# Shaping a nanobody against a putative pterin-4-alpha-carbinolamine dehydratase

The target was a putative bacterial pterin-4-alpha-carbinolamine dehydratase, with the sequence: MQTQSARLSDEEIQVRLLGISDWQLERGELQSTFSLASFPQAIFFVDAIAHIAEVEQHHPDIGIAYDKVTLRIATHSAGGITEKDFKLARRVNQLWQVLSAL

The starting binder was a nanobody (VHH), with the sequence: EVQLVESGGGLVQPGGSLRLSCAASGVTLDPAFVGWFRQAPGKGREFVATHYSWRKGQRTNYADSVKGRFTISRDNAGNSVYLQMNSLRAEDTAVYYCLFLYVSSDSDNEIYIYWGQGTQVTVSS

This is the structural model for those sequences.
């Protein structure tokens, strides 16, 4: 059974953002936009993210505009950002690093 | 150590068929995601097909350019994935790479993504 993570302070958030510089805090959510080579490749990226989110039992808001994917992550039950949000963002970055290195 | 080995590439005439295979070894986890990507000269690696399974459900997705001509399948008993390629065209010429994605349920939920070395497919008369 997962325990609910505690809401992070603004200072704690800023420190952790240094480790994921491609993400920013926007309207109380971790946000990043990824550009894929095509719409089908964007759908593949989203499918992989969806699987990761299901394993974690923690889900981002996902926006798709053609070949761009925007993710927004927060812990609504905690009223802010928690460590779960940063963990999910780091896992998305691991996926992106593999795909973008091609 | 995990290794992915593609096979089945080669030279084929337009309209022909090839069957690609990818076998994973050195891993005991079942992959959640398996798929095929390809890279033509001077271009980025593009999505071709994926087989996704979750619990008792599964889904396949195809790039529009290959839909109806290519079929992805997966070995029920092992860590192998296949790509049946029919009605091949010159634009299918590329190096084809398989991808396996694993997610650890412990160890900080790390993601493990493996690519094969690639197999060349050339469609030319």
């Amino acid at each position: 059974m997962q325990t609910q993570s505690a809401r992070l302070s603004d200072e704690e958030i800023q420190v952790r953002l240094l480790g994921i510089s491609d993400w920013q805090l926007e309207r109380g959510e971790l946000q990043s936009t990824f550009s894929l080579a095509s719409f089908p490749q964007a759908i593949f990226f989203v499918d992989a993210i969806a699987h990761i989110a299901e394993v974690e039992q923690h889900h981002p808001d996902i926006g798709i505009a053609y070949d761009k994917v925007t993710l927004r992550i927060a812990t609504h039950s905690a009223g802010g950002i928690t460590e779960k949000d940063f963990k999910l963002a780091r896992r998305v970055n691991q996926l992106w690093q593999v795909l973008s290195a091609l | 150590e995990v290794q992915l080995v593609e096979s089945g590439g080669g030279l084929v005439q337009p309209g022909g068929s090839l069957r690609l295979s990818c076998a994973a070894s050195g891993v005991t986890l079942d992959p959640a995601f398996v798929g095929w990507f390809r890279q033509a000269p001077g271009k980025g690696r593009e999505f071709v097909a994926t087989h996704y399974s979750w619990r008792k459900g599964q889904r396949t997705n195809y790039a529009d350019s290959v839909k109806g001509r290519f079929t992805i399948s997966r070995d029920n008993a092992g860590n192998s994935v296949y790509l049946q390629m029919n009605s091949l065209r010159a634009e299918d010429t590329a190096v084809y790479y398989c991808l396996f994605l694993y997610v650890s349920s412990d160890s900080d939920n790390e993601i493990y993504i493996y690519w094969g070395q690639g197999t060349q497919v050339t469609v030319s008369s």

Residues are numbered sequentially along each chain, not by an antibody scheme. All structures and binding outcomes were computed, and none was measured.

The site was a mostly helical surface formed by two stretches of the target. The first, from P40 to Q57, presented F44, D47 and H51 to the binder's CDR1, CDR2 and nearby framework. The second, from K87 to L102, ran from basic to hydrophobic residues and mainly faced CDR3.

## The helix bearing F44 and H51

The first variant carried T50I in CDR2, where the threonine packed against target F44. The predicted outcome, relative to the starting design, was a loss. No reliable pose emerged, so the cause was uncertain, but the position may have suited a small, partly polar side chain.

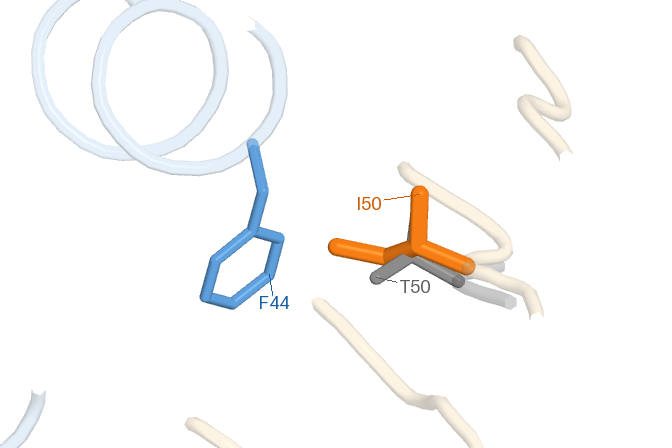
Binder mutation T50I beside target F44, with the old side chain gray, the new one orange and target residues blue. Throughout, dashed lines are the polar contacts of just the one model drawn; the text follows the consensus of the predictions, so the two can differ.

F33Y added a hydroxyl to a CDR1 ring that lay against target F44, D47 and A48. The calculations suggested poorer binding. The variant could not be placed with confidence, perhaps because the largely nonpolar surroundings accommodated a hydroxyl badly.

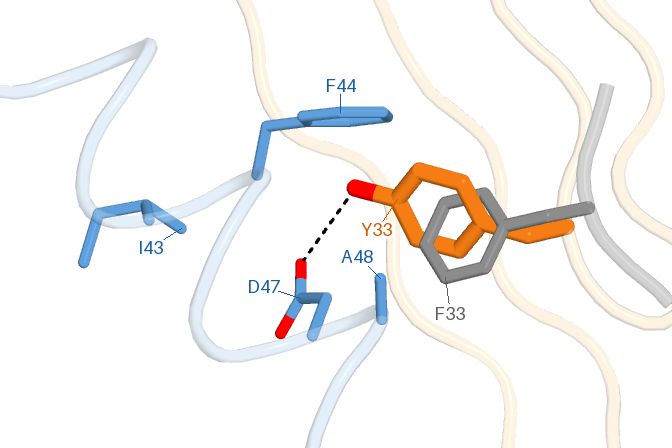
Binder mutation F33Y with target I43, F44, D47 and A48.

W54H replaced a CDR2 tryptophan that rested on target H51, E54 and V55. Against the starting design, this variant ranked lower for predicted binding. Its pose was unresolved, and the histidine may have been too polar for the position.

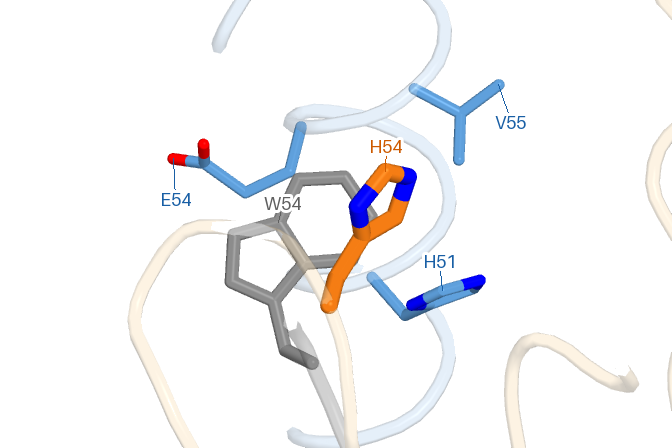
Binder mutation W54H with target H51, E54 and V55.

L101A shortened a CDR3 leucine that only grazed target A48, H51 and L95. The change impaired modelled binding and left no dependable pose. Such light contacts did not explain the loss, though the leucine may have supported the loop's shape.

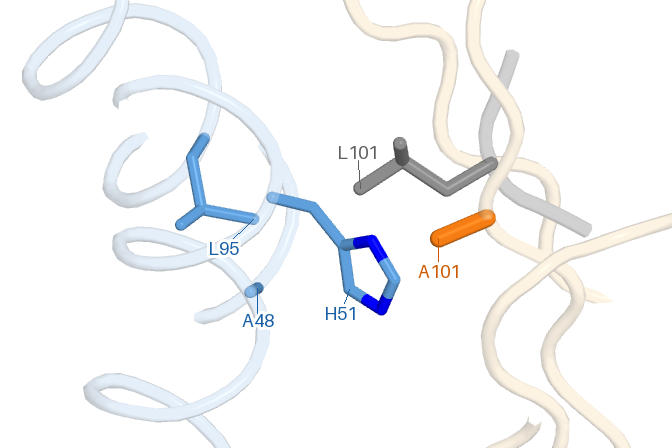
Binder mutation L101A with target A48, H51 and L95.

W54L returned to the tryptophan lying over target H51, E54 and V55. Predicted binding improved greatly, and this variant became the best design so far. The leucine itself only brushed target E54, but the surrounding interface shifted. Binder P31 gained a backbone hydrogen bond to target H51, binder F37 reached target L102, and binder R59 packed against target D47. Binder A32 and F47 lost their packing on target H51 and P40, respectively. Since histidine had not helped, the benefit plausibly came from a smaller side chain that was still nonpolar, which let the binder settle differently.

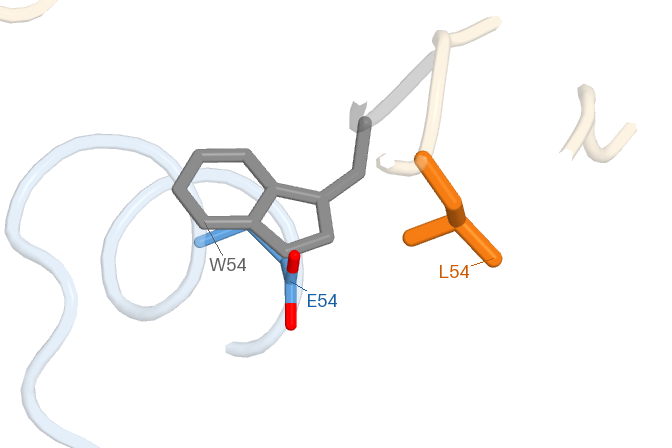
Binder mutation W54L near target E54, with the earlier binder superposed on the variant's pose.

## CDR1 and CDR3 across the two helical stretches

The next variant combined F33L and I111V. Binder F33 now packed on target F44, D47, A48 and H51. In CDR3, I111 touched target I52, R91, Q94 and L95 and made a backbone hydrogen bond to Q94. The computed outcome was a gain, and both mutations were carried forward.

L33 gave up target D47, kept the other contacts and added a backbone hydrogen bond to H51. V111 retained target R91 and Q94, including the hydrogen bond. Elsewhere, binder R45 regained a backbone hydrogen bond to target Q41, and binder F47 returned to target P40. Smaller hydrophobic residues may have allowed a closer fit, but neither mutation could be credited alone.

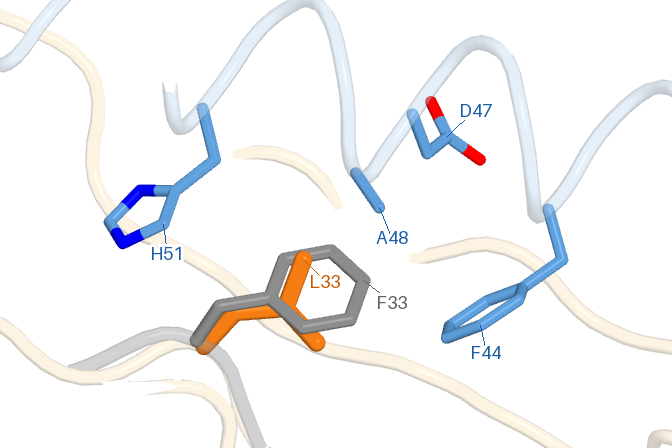
Binder mutation F33L with target F44, D47, A48 and H51.

L33N put an amide in place of the leucine that contacted target F44, A48 and H51. The prediction was for much poorer binding, with no trustworthy pose. Asparagine is close to leucine in size, so polarity was the likelier problem, as it may have been for tyrosine.

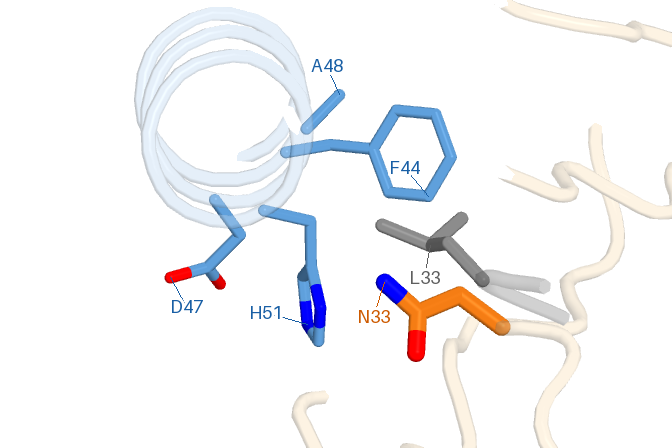
Binder mutation L33N with target F44, D47, A48 and H51.

L99Q and D106K were introduced together in CDR3. Binder L99 lightly touched target F44, and binder D106 lay just within reach of target K87 and R91. Compared with the best design so far, the variant ranked far lower for predicted binding. No convincing complex was obtained. Glutamine may have disturbed hydrophobic packing, and lysine may have been repelled by the basic patch, but the effects could not be separated.

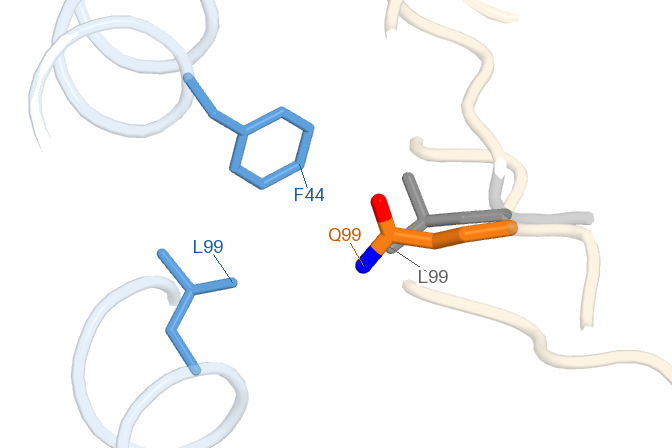
Binder mutation L99Q with the target's F44 and its own L99.

L33R placed a long, charged side chain where leucine met target F44, A48 and H51. It severely impaired modelled binding, and the pose was again uncertain. Target D47 was nearby, but any attraction to it apparently failed to offset the cost of burying a charge.

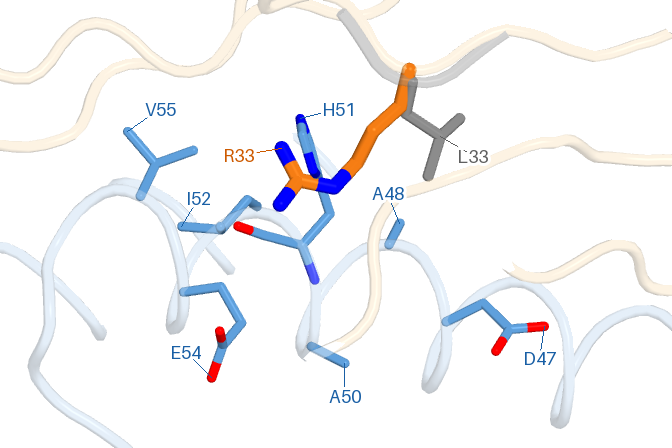
Binder mutation L33R with target D47, A48, A50, H51, I52, E54 and V55, the variant superposed on the earlier design's pose.

L101G removed the side chain that skimmed target A48, H51, I52 and L95. Predicted binding deteriorated sharply, and the variant found no secure placement. Together with the alanine result, this suggested that the leucine filled space or braced CDR3 in a way its light contacts understated.

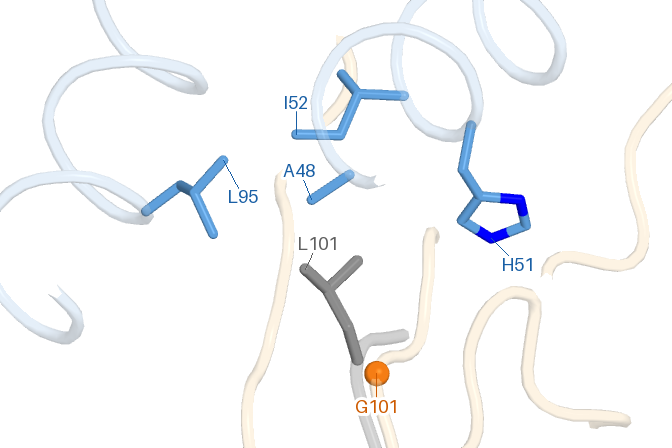
Binder mutation L101G with target A48, H51, I52 and L95, the variant superposed on the earlier design's pose.

## The surroundings of D47 and Q57

Another variant paired L33R with R55K. Binder L33 sat against target F44, A48 and H51, while R55 in CDR2 packed on and hydrogen-bonded to target Q57. The predicted outcome was a large loss, without a credible pose. L33R alone had already done comparable damage, so little could be learned about the lysine.

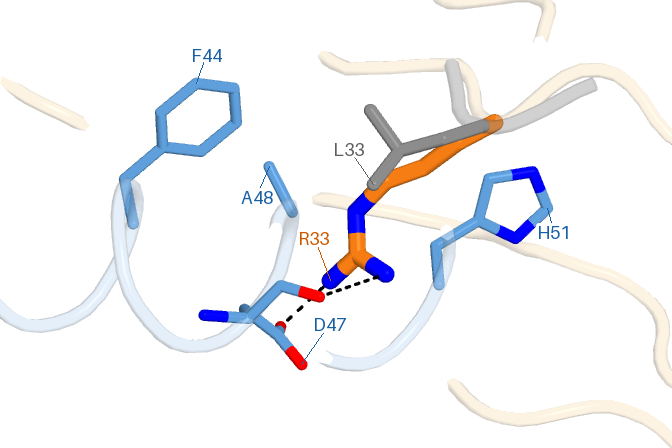
Binder mutation L33R, from the double variant, with target F44, D47, A48 and H51.

T50W greatly enlarged the threonine that packed on target F44. The calculations pointed to far weaker binding. The tryptophan contacted target F44 and D47 and hydrogen-bonded to D47, but binder Y52 lost its own hydrogen bond to that aspartate. As with isoleucine, a larger side chain seemed to fit poorly, and the new contacts did not compensate.

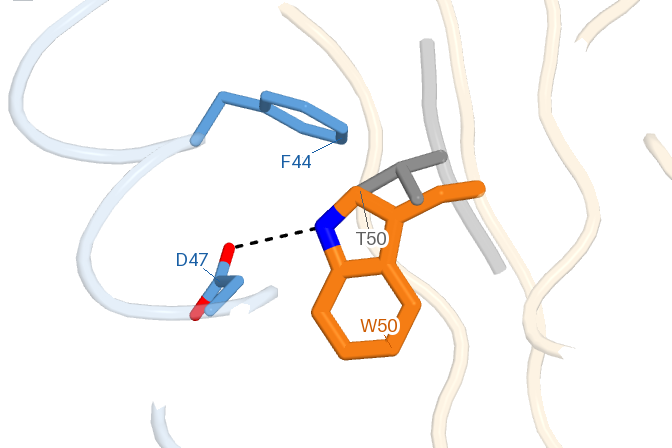
Binder mutation T50W with target F44 and D47.

## The helix from K87 to V98

N109D introduced a negative charge in CDR3, at an asparagine that made a backbone hydrogen bond to target Q94. The variant ranked higher for predicted binding and became the best design so far. D109 kept that bond, added a backbone hydrogen bond to target R91 and formed a salt bridge with target R90. Charge complementarity probably outweighed the loss of binder R45's hydrogen bond to target Q41 and binder W115's packing on target V98.

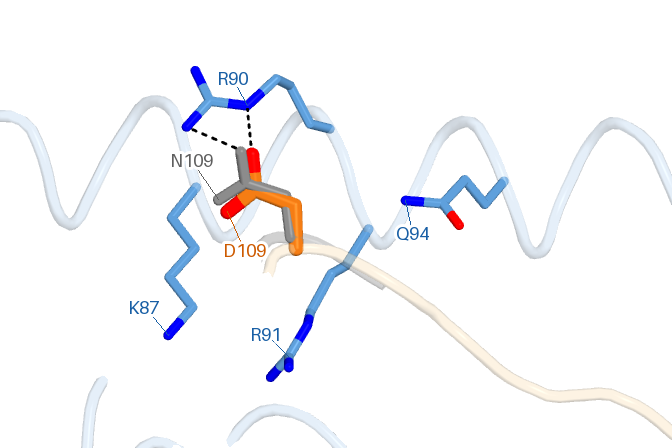
Binder mutation N109D with target K87, R90, R91 and Q94.

I113L moved the branch point of a CDR3 side chain that packed on target L95 and V98. This change strongly impaired computed binding. The leucine kept V98 but lost L95, although binder L99 gained packing on target F44. The two isomers are similarly hydrophobic, so shape probably decided the result.

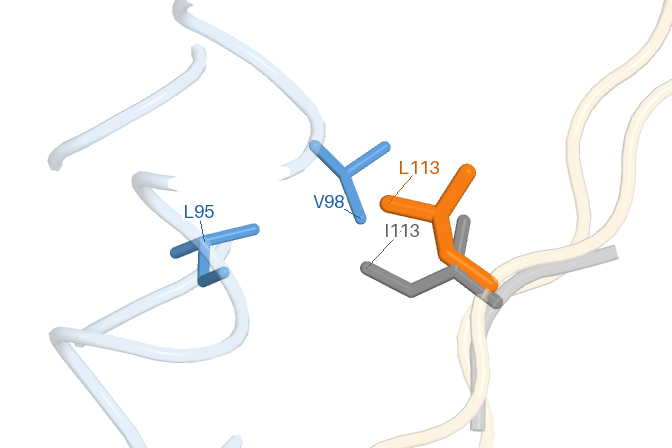
Binder mutation I113L with target L95 and V98.

V111L lengthened the valine that packed on target R91 and Q94 and made a backbone hydrogen bond to Q94. Predicted binding remained about the same, and valine was retained. The leucine kept its Q94 interactions and exchanged target R91 for I52 and L95. Binder W115 regained target V98, while binder Y52 lost target A50. These exchanges appeared to balance, suggesting some tolerance among aliphatic residues here.

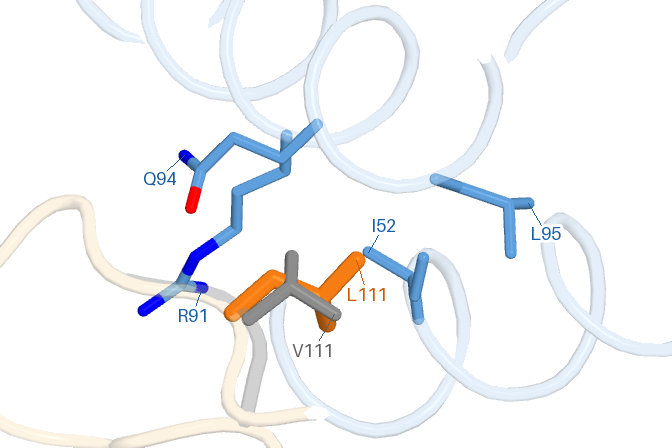
Binder mutation V111L with target I52, R91, Q94 and L95.

## CDR2 at D47 and CDR3 at K87

Y52R was combined with S107T. Binder Y52 hydrogen-bonded to target D47 and packed on D47, A50 and H51, whereas binder S107 made only glancing contact with target K87. The modelled outcome, against the best design so far, was a large loss.

R52 formed a salt bridge with target D47 and still touched H51, but no longer A50, and T107 stayed marginal to K87. Binder T50 traded packing on target D47 for a hydrogen bond, binder L33 lost target F44, and binder R55 lost a backbone hydrogen bond to target E54. The salt bridge may have been a poor substitute for the ring's packing, although neither mutation was tested alone.

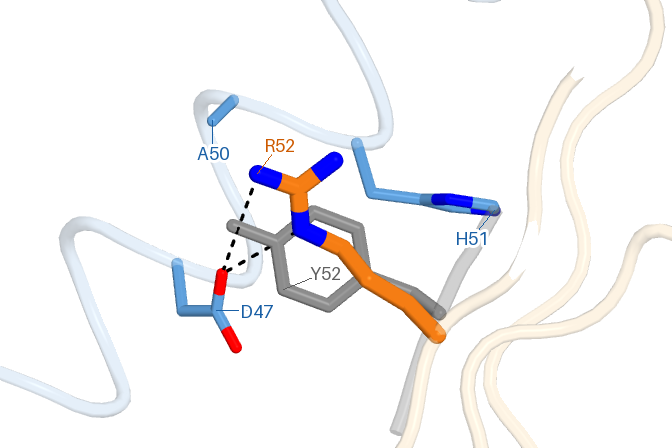
Binder mutation Y52R with target D47, A50 and H51.

## What the target wants from a binder

The best design overall carried F33L, W54L, N109D and I111V. It was predicted to bind far better than the starting nanobody, with a confidently modelled interface.

Its sequence was: EVQLVESGGGLVQPGGSLRLSCAASGVTLDPALVGWFRQAPGKGREFVATHYSLRKGQRTNYADSVKGRFTISRDNAGNSVYLQMNSLRAEDTAVYYCLFLYVSSDSDDEVYIYWGQGTQVTVSS

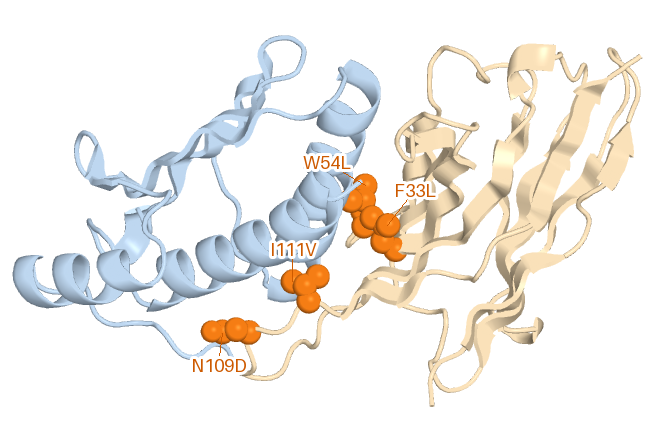
The final complex, with the target pale blue, the binder pale orange and side chains that differ from the start shown as orange spheres.

Along the target's F44 to E54 stretch, the predictions favored moderately sized nonpolar residues at binder positions 33 and 54 and a small threonine at 50. Binder F37 and F47 completed the packing around target F44. Binder Y52, R59 and N61 supplied polar partners for target D47, though the latter two were never varied.

On the other stretch, the predictions favored an acidic CDR3, with binder D109 paired to target R90 and binder D108 to target R91. They also favored isoleucine at binder position 113 against target L95 and V98, either valine or leucine at 111, and keeping leucine at 101.

They disfavored polar or charged residues at binder position 33, histidine or tryptophan at 54, added bulk at 50, truncation at 101 and leucine at 113. A new hydrogen bond or salt bridge to target D47 did not improve predicted binding when neighboring contacts were lost with it.